The starting design was a nanobody set against a largely helical face of the FAD assembly factor SdhE from Phyllobacteriaceae. No experiments were involved: structures and binding outcomes alike were computed.

Target sequence: MQDNRATPMDDTNRRKQLIYRANHRGIKEMDIILGGFAERHVMGLDAESLDRFEAIMAEADRDLLSWFTGELPLPGHIDGPLFEAILADTLAARG

Starting nanobody: QVQLVESGGGLVQAGGSLRLSCAASGASISNIIMTWFRQAPGKEREFVAAVLPRGVTTTYLPSVKGRFTISRDNAKNTVYLQMSSLKPEDTAVYYCGGLDIARSDFGDIRDYWGQGTQVTVSS

Co-folded model of the target and the binder:
């Protein structure tokens, strides 16, 4: 029985939708951080990393901002390595 | 406006250590993400390390992780980069930077930069 793998167009559309969602957040800082990362990297992420990125985007903007600014510690359910990569990418892009 | 001044650079032999300091003035850095970048001759500026305002969360360029430590002292309005196990490839001008993303009205994230301090690692 053939599994329900996404077609190349379905995968491309998902990635375009993720980039759009990353650029249309509720606060401008999240557009810059998540939108910037998505534009630079989402087309190149492997499937596992893409799923982890989408999970980070599912968090509330104010929670995300509190973590990126260091106001609150990163909770255990958030993938630490990807979160750090997004932060490092944002900082490097602004260098 | 935040003004950043780096110090502590110099000439050191491979395997040695240096501690860079970045003194901030004009405003508190307590809510600013503080960074170090470096630029070697003929190369693009390269991210080295960052520390978030609370001083706990840090991130590093992979090639320096385990050898370099960024820290901050908000009471002294100062950021440090402790460099150890230095290699000739670490030779560069090191720049202190700041990124203010908290409470940015109208989405204007502000970047601050120092003038840099030279680090030279001899083989």
């Amino acid at each position: 029985m053939q599994d329900n793998r996404a077609t190349p167009m379905d995968d491309t559309n998902r990635r375009k939708q993720l980039i759009y969602r990353a650029n249309h957040r509720g606060i401008k800082e999240m557009d810059i951080i998540l939108g910037g990362f998505a534009e630079r990297h989402v087309m190149g992420l492997d499937a596992e990393s893409l799923d982890r990125f989408e999970a980070i985007m599912a968090e509330a903007d104010r929670d995300l901002l509190s973590w990126f600014t260091g106001e609150l510690p990163l909770p255990g359910h958030i993938d630490g390595p990807l979160f750090e990569a997004i932060l490092a990418d944002t900082l490097a892009a602004r260098g | 406006q935040v003004q950043l001044v780096e110090s502590g650079g110099g000439l050191v032999q491979a395997g040695g250590s240096l501690r860079l300091s970045c003194a901030a003035s004009g405003a508190s850095i307590s809510n600013i993400i503080m960074t170090w970048f470096r630029q070697a001759p003929g190369k693009e500026r390269e991210f080295v390390a960052a520390v978030l305002p609370r001083g706990v969360t840090t991130t590093y360029l992979p090639s320096v992780k385990g050898r370099f430590t960024i820290s901050r002292d908000n009471a002294k309005n100062t950021v440090y980069l402790q460099m150890s196990s230095l290699k000739p490839e670490d030779t560069a001008v090191y720049y202190c930077g700041g990124l203010d993303i908290a409470r940015s009205d109208f989405g204007d994230i502000r970047d601050y930069w120092g003038q840099g301090t030279q680090v030279t690692v001899s083989s």

Residues are numbered sequentially along each chain, not by an antibody scheme. Target Leu91 lay at the centre of the site, surrounded by binder Ile33 and Thr35 of CDR1, Phe47 of the framework and Leu99 of CDR3. On one side, CDR2 covered target Phe68 to Gly70, Leu87 and Ala88. On the other, framework Phe37 and Trp113 met target Gly95, and CDR3 Asp111 formed a salt bridge with target Arg94.

## Round 1: R54G

Against the target, the R54G variant was predicted to perform better than the starting design. Arg54 in CDR2 had rested on target Gly70, which the new glycine only grazed. The contacts did not explain the gain, though glycine may have eased the turn of the loop. The mutation was kept.

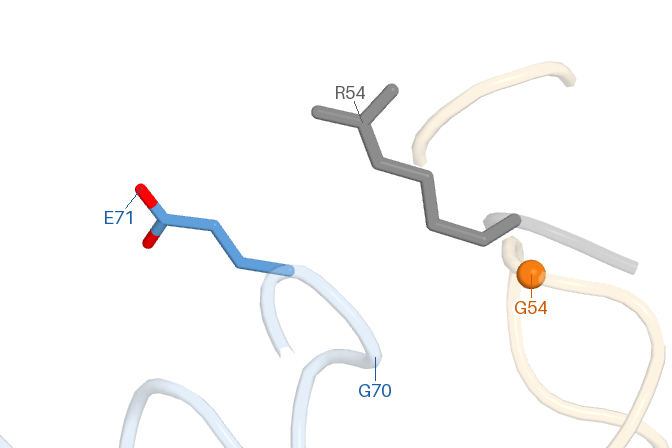
R54G near target Gly70 and Glu71, with the old side chain in gray, the new residue in orange and target residues in blue. Each close-up shows one of several predicted models, with close polar atoms joined by dashes; the description keeps to bonds found in a majority of the models.

## Round 2: D111I

With D111I, predicted binding went down sharply from the best design so far. Isoleucine could not replace the salt bridge between CDR3 Asp111 and target Arg94, and the variant had no reliable placement on the target. The charge pair probably helped anchor the loop, and Asp111 stayed.

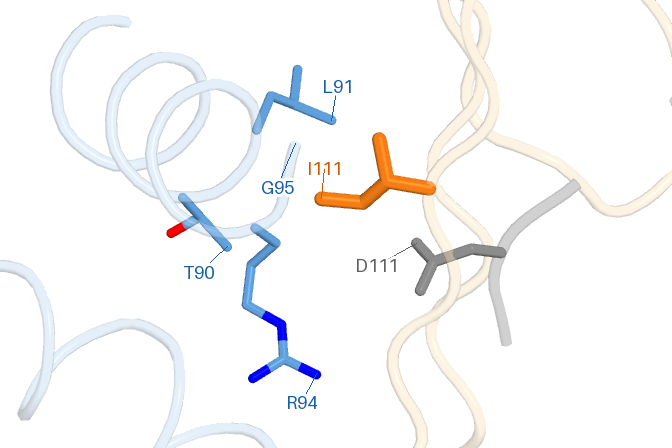
D111I beside target Thr90, Leu91, Arg94 and Gly95.

## Round 3: R110F

Computed affinity following R110F turned out much higher. Arg110 in CDR3 had made no lasting contact, whereas phenylalanine lay against target Leu91, Arg94 and Gly95. A nonpolar ring plausibly suited the leucine and removed a positive charge from near the target arginine.

The interface also shifted. Binder Phe106 gained contact with target Ile33 and a backbone hydrogen bond to Arg94, while binder Thr35, Pro53 and Leu99 lost their packing against target Leu91, Thr69 and Arg94, respectively. R110F was carried forward.

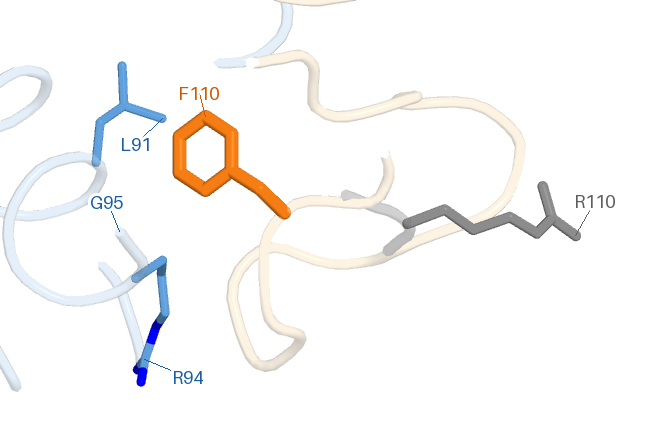
R110F with target Leu91, Arg94 and Gly95, the old binder overlaid on the new pose.

## Round 4: T57G

The T57G variant's modelled engagement with the target faded greatly. Thr57 in CDR2 had only brushed target Phe83 and Leu87, and glycine held no stable contact. So large a cost for so little contact suggested that threonine also supported the shape of CDR2. It was retained.

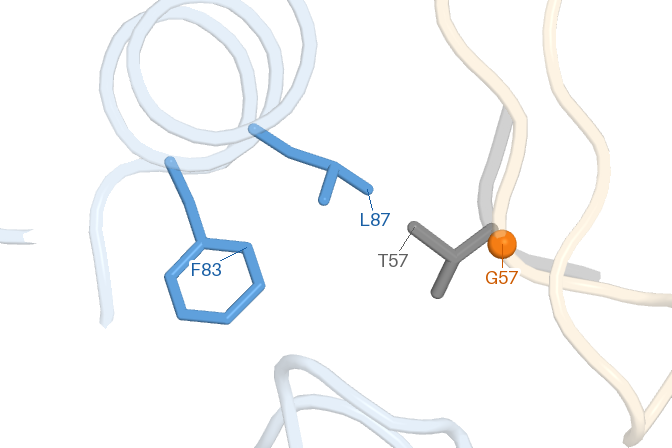
T57G near target Phe83 and Leu87.

## Round 5: F110Y

The F110Y variant was predicted to perform worse than the best design so far. Tyrosine did not maintain the contacts that Phe110 had made with target Leu91, Arg94 and Gly95. Its hydroxyl may have been hard to accommodate there, displacing the ring. Phe110 remained.

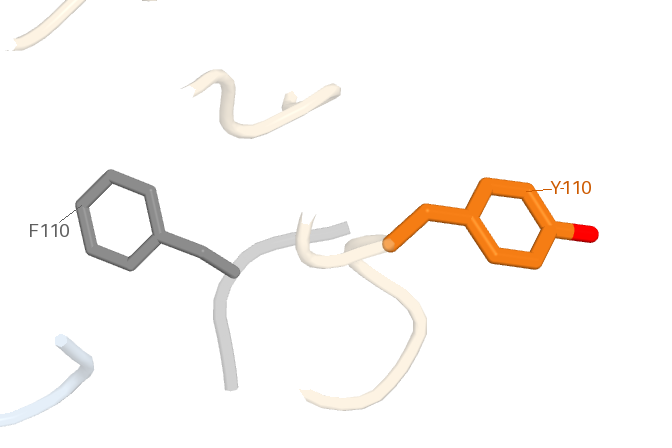
F110Y with the old binder overlaid on the new pose and no target residue close enough to draw.

## Round 6: A50M

With A50M, computed binding fell steeply. Ala50 in CDR2 had sat just within reach of target Leu91, and with methionine no dependable binding arrangement emerged. There was probably too little room for a long side chain, even a hydrophobic one. Alanine stayed.

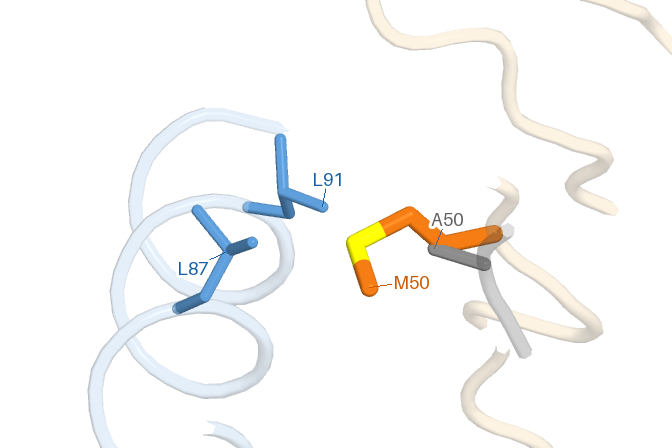
A50M beside target Leu87 and Leu91.

## Round 7: I33W

Predicted affinity after the binder mutation I33W turned out much lower. The CDR1 isoleucine had leaned on target Leu91. Tryptophan kept that contact, reached target Phe68 and Leu87, and hydrogen-bonded to the Phe68 backbone. Binder Thr35 and Pro53 also regained target Leu91 and Thr69. These additions did not account for the loss, although fitting the bulky ring may have caused strain. The mutation was dropped.

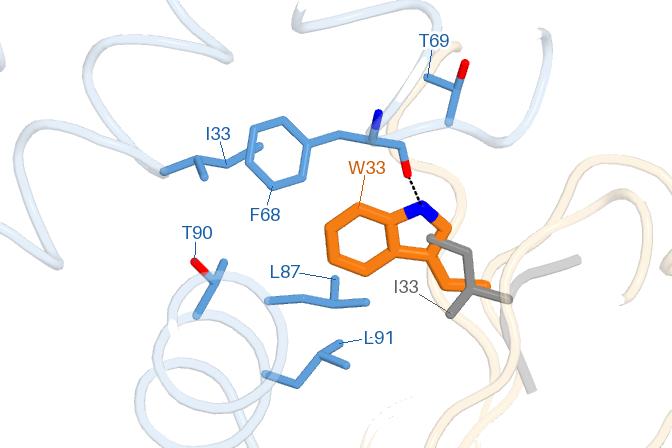
Binder I33W among target Ile33, Phe68, Thr69, Leu87, Thr90 and Leu91.

## Round 8: F106V

The F106V variant's engagement was expected to weaken. Phe106 in CDR3 had spanned target Ile33, Thr69 and Thr90, with a backbone hydrogen bond to Arg94. Valine reached only Ile33 and Thr69, and the hydrogen bond passed to binder Gly107. The smaller side chain probably left this patch underfilled, and Phe106 was retained.

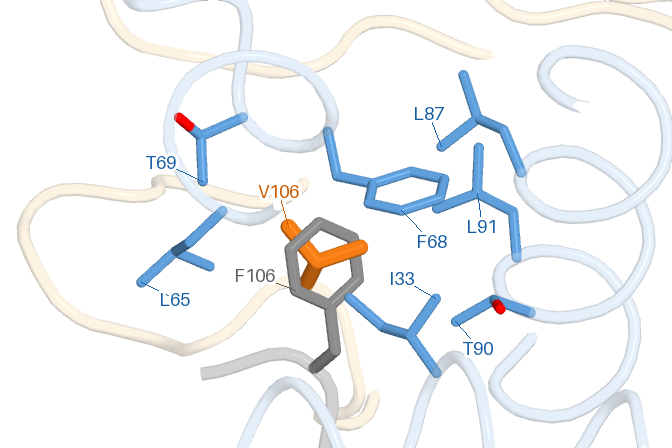
F106V with surrounding target residues including Ile33, Thr69 and Thr90.

## Round 9: T58Y

Against the target, the T58Y variant performed worse in the predictions than the best design so far. At this CDR2 position, threonine and tyrosine both merely skimmed target Glu84, so the contacts offered no explanation. Thr58 stayed.

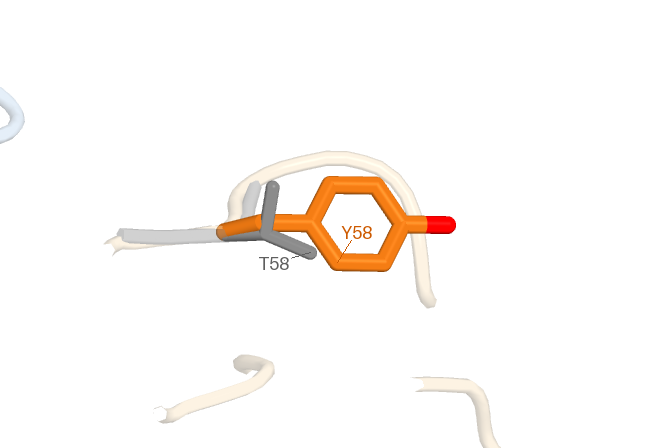
T58Y, with no target residue near enough to be shown.

## Round 10: T59E

With T59E, predicted binding dropped a long way. Thr59 in CDR2 had fitted against target Glu84, Leu87 and Ala88 and hydrogen-bonded to the Glu84 backbone. The glutamate variant could not be placed with confidence. Its longer, negative side chain could not donate that bond and may have been repelled by Glu84. It was discarded.

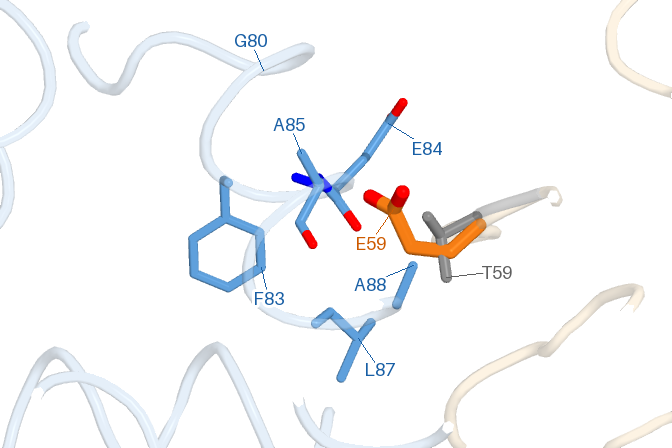
T59E overlaid on the earlier design's pose, near target Phe83, Glu84, Leu87 and Ala88.

## Round 11: D105N

Computed affinity following D105N turned out essentially unchanged. Asparagine preserved this CDR3 position's contact with target Glu29 but gave up the salt bridge to target Lys28. That attraction may have been worth little with a negative glutamate alongside. Asp105 was left in place.

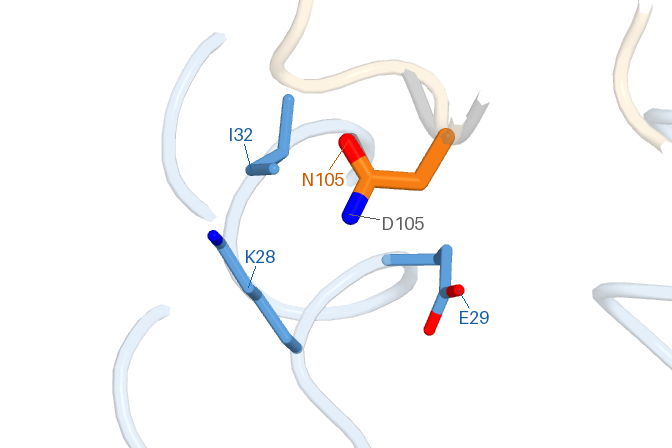
D105N beside target Lys28, Glu29 and Ile32.

## Round 12: L99T/I101D

The L99T/I101D variant's predicted engagement faded markedly. In CDR3, Leu99 had lightly touched target Leu91, and Ile101 had rested on target Thr69. Neither replacement made a persistent contact. Binder Phe37 also lost target Ala92, while binder Gly107 gained a backbone hydrogen bond to target Arg94. Lost hydrophobic packing was a plausible cause, but the two mutations could not be judged separately. Neither was kept.

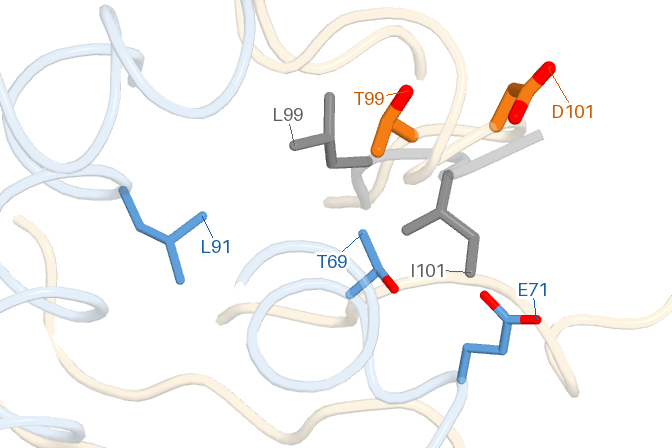
L99T/I101D with target Thr69, Glu71 and Leu91.

## Round 13: T59V

The T59V variant was computed to perform worse than the best design so far. Valine, close to threonine in shape, still met target Glu84, Leu87 and Ala88 but lacked the hydroxyl for bonding to the Glu84 backbone. Together with the larger loss from T59E, this suggested that both a compact shape and the hydrogen bond mattered. Thr59 remained.

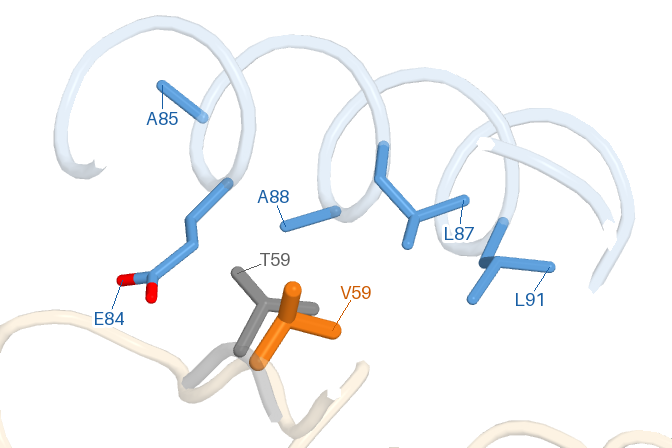
T59V near target Glu84, Ala85, Leu87, Ala88 and Leu91.

## Round 14: F106Y

With F106Y, modelled binding went down. Tyrosine held on to target Ile33 and Thr90 and the backbone bond to Arg94, but exchanged packing against Thr69 for a hydrogen bond to the target Phe68 backbone. The new bond perhaps failed to repay the lost packing and the cost of taking a hydroxyl out of water. Phe106 stayed.

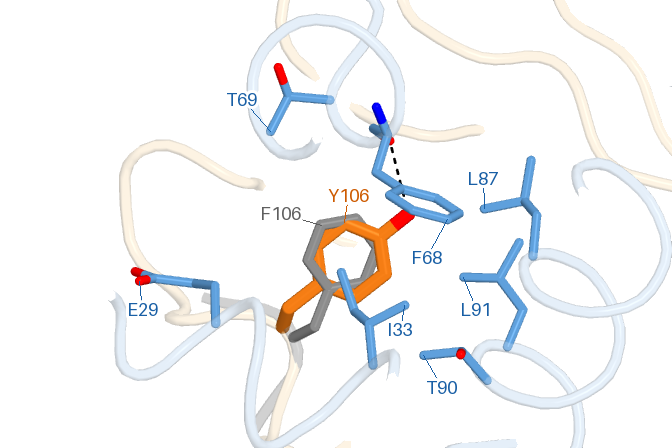
F106Y among target residues including Ile33, Phe68, Thr69 and Thr90.

## Round 15: D105I

Predicted affinity after D105I came out about the same. Isoleucine lost the salt bridge with target Lys28 and the contact with Glu29, settling against target Thr69 instead. As with asparagine, the charge appeared dispensable. The mutation was not adopted.

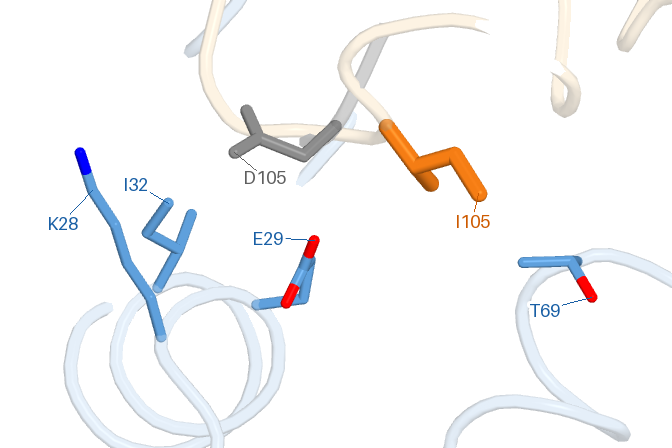
D105I with target Lys28, Glu29, Ile32 and Thr69.

## Round 16: T57F

The T57F variant's engagement was predicted to weaken severely. Where threonine had made only glancing contact, phenylalanine pressed against target Phe83, Glu84 and Leu87, but binder Phe106 lost its backbone bond to target Arg94. The ring may have nudged the whole nanobody out of position. Thr57, favored over both a smaller and a larger residue, was retained.

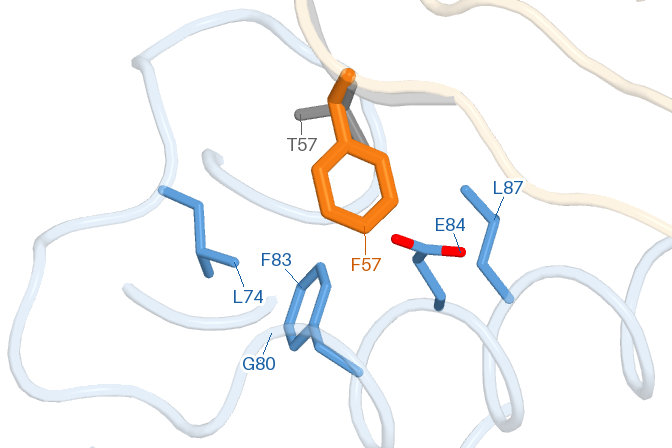
T57F beside target Leu74, Gly80, Phe83, Glu84 and Leu87.

## Round 17: L52Y

Against the target, the L52Y variant was predicted to perform far worse than the best design so far. Leu52 in CDR2 had nestled among target Phe68, Gly70 and Leu87, and tyrosine left the complex without a well-defined pose. A rigid ring with a polar tip probably fitted this nonpolar spot poorly. Leu52 stayed.

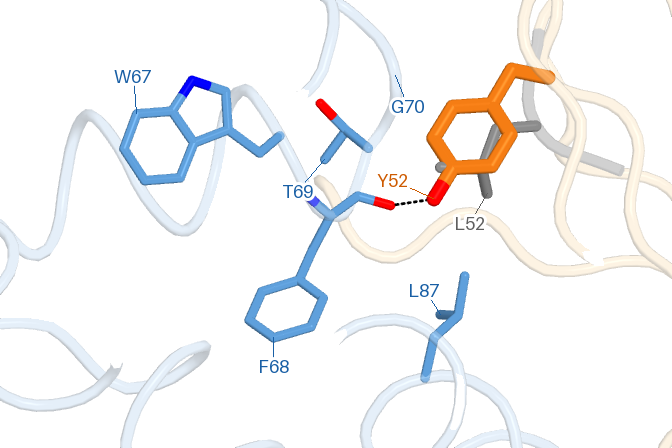
L52Y with target Trp67, Phe68, Thr69, Gly70 and Leu87.

## Round 18: D108S/I109G

With D108S/I109G, computed binding went up. Both CDR3 positions made only marginal contact with target Arg94 before and after, so direct contacts did not explain the gain. The smaller residues may have let the loop settle more easily between binder Phe106 and Phe110. Neither mutation could be credited alone, and both were carried forward.

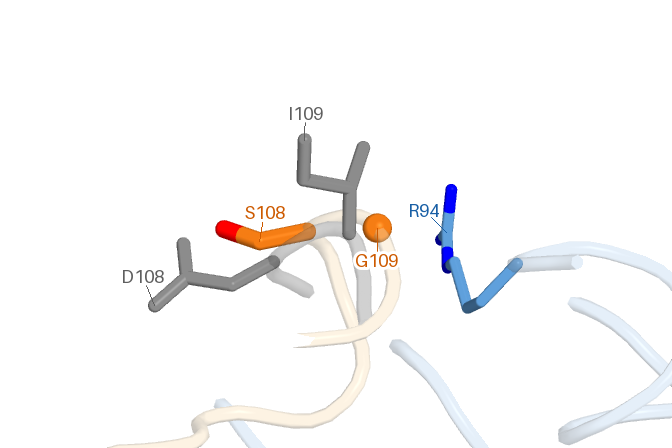
D108S/I109G near target Arg94.

## Round 19: F106W

Modelled affinity following F106W turned out roughly level with the best design so far. Tryptophan preserved the contacts with target Ile33, Thr69 and Thr90 and the backbone bond to Arg94, and also reached Glu29 and Ile32. The patch seemed to accept a larger ring without rewarding it, and Phe106 was kept.

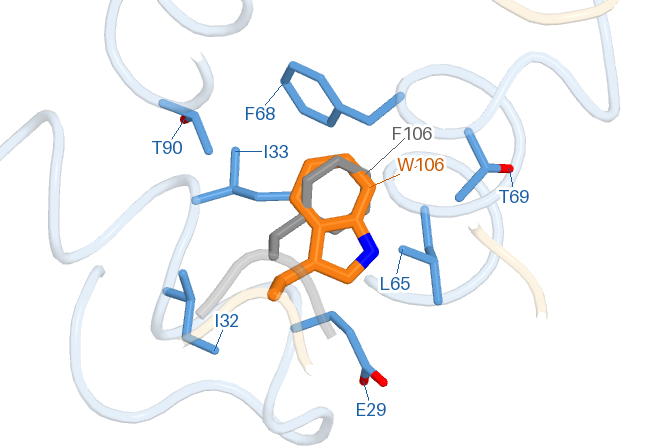
F106W among target residues including Glu29, Ile32, Ile33, Thr69 and Thr90.

## The resulting design

The best design overall came from round 18 and carried R54G/D108S/I109G/R110F. It was predicted to bind far better than the start, with a confidently modelled interface.

Final sequence: QVQLVESGGGLVQAGGSLRLSCAASGASISNIIMTWFRQAPGKEREFVAAVLPGGVTTTYLPSVKGRFTISRDNAKNTVYLQMSSLKPEDTAVYYCGGLDIARSDFGSGFDYWGQGTQVTVSS

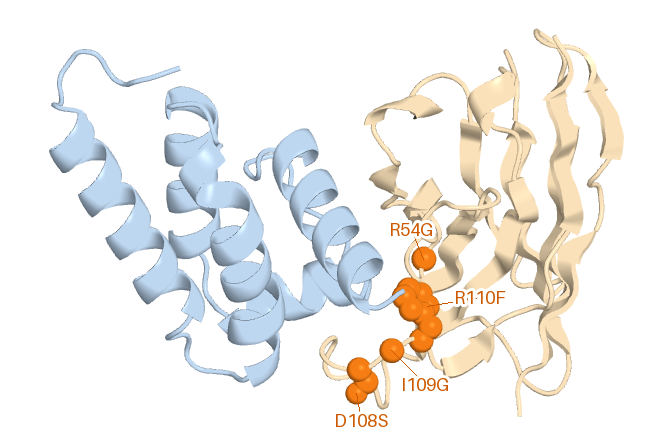
The whole final complex, with the target in pale blue, the binder in pale orange and side chains that differ from the start as orange spheres.

The predictions favored a close nonpolar fit around target Leu91, supplied by binder Ile33, Phe47 and Phe110, with phenylalanine preferred to arginine or tyrosine at 110. Binder position 106 was best served by phenylalanine or tryptophan spanning target Ile33, Thr69 and Thr90, and binder Leu52 suited the space by target Phe68 and Leu87. Framework Phe37, Arg45 and Trp113 met target Gly95, and framework Lys65 paired with target Glu84, though none of these was varied.

Among the binder's polar groups, the predictions favored the Thr59 hydroxyl and aspartate at 111, although the latter's starting salt bridge was not among the final contacts. The charge at 105 was optional. They also favored glycine at 54, threonines at 57 and 58, and the serine and glycine pair at 108 and 109. The binder changes they argued against were added bulk at 33, 50, 52, 57 or 58, glycine at 57, glutamate or valine at 59, valine or tyrosine at 106, and making 99 and 101 polar together.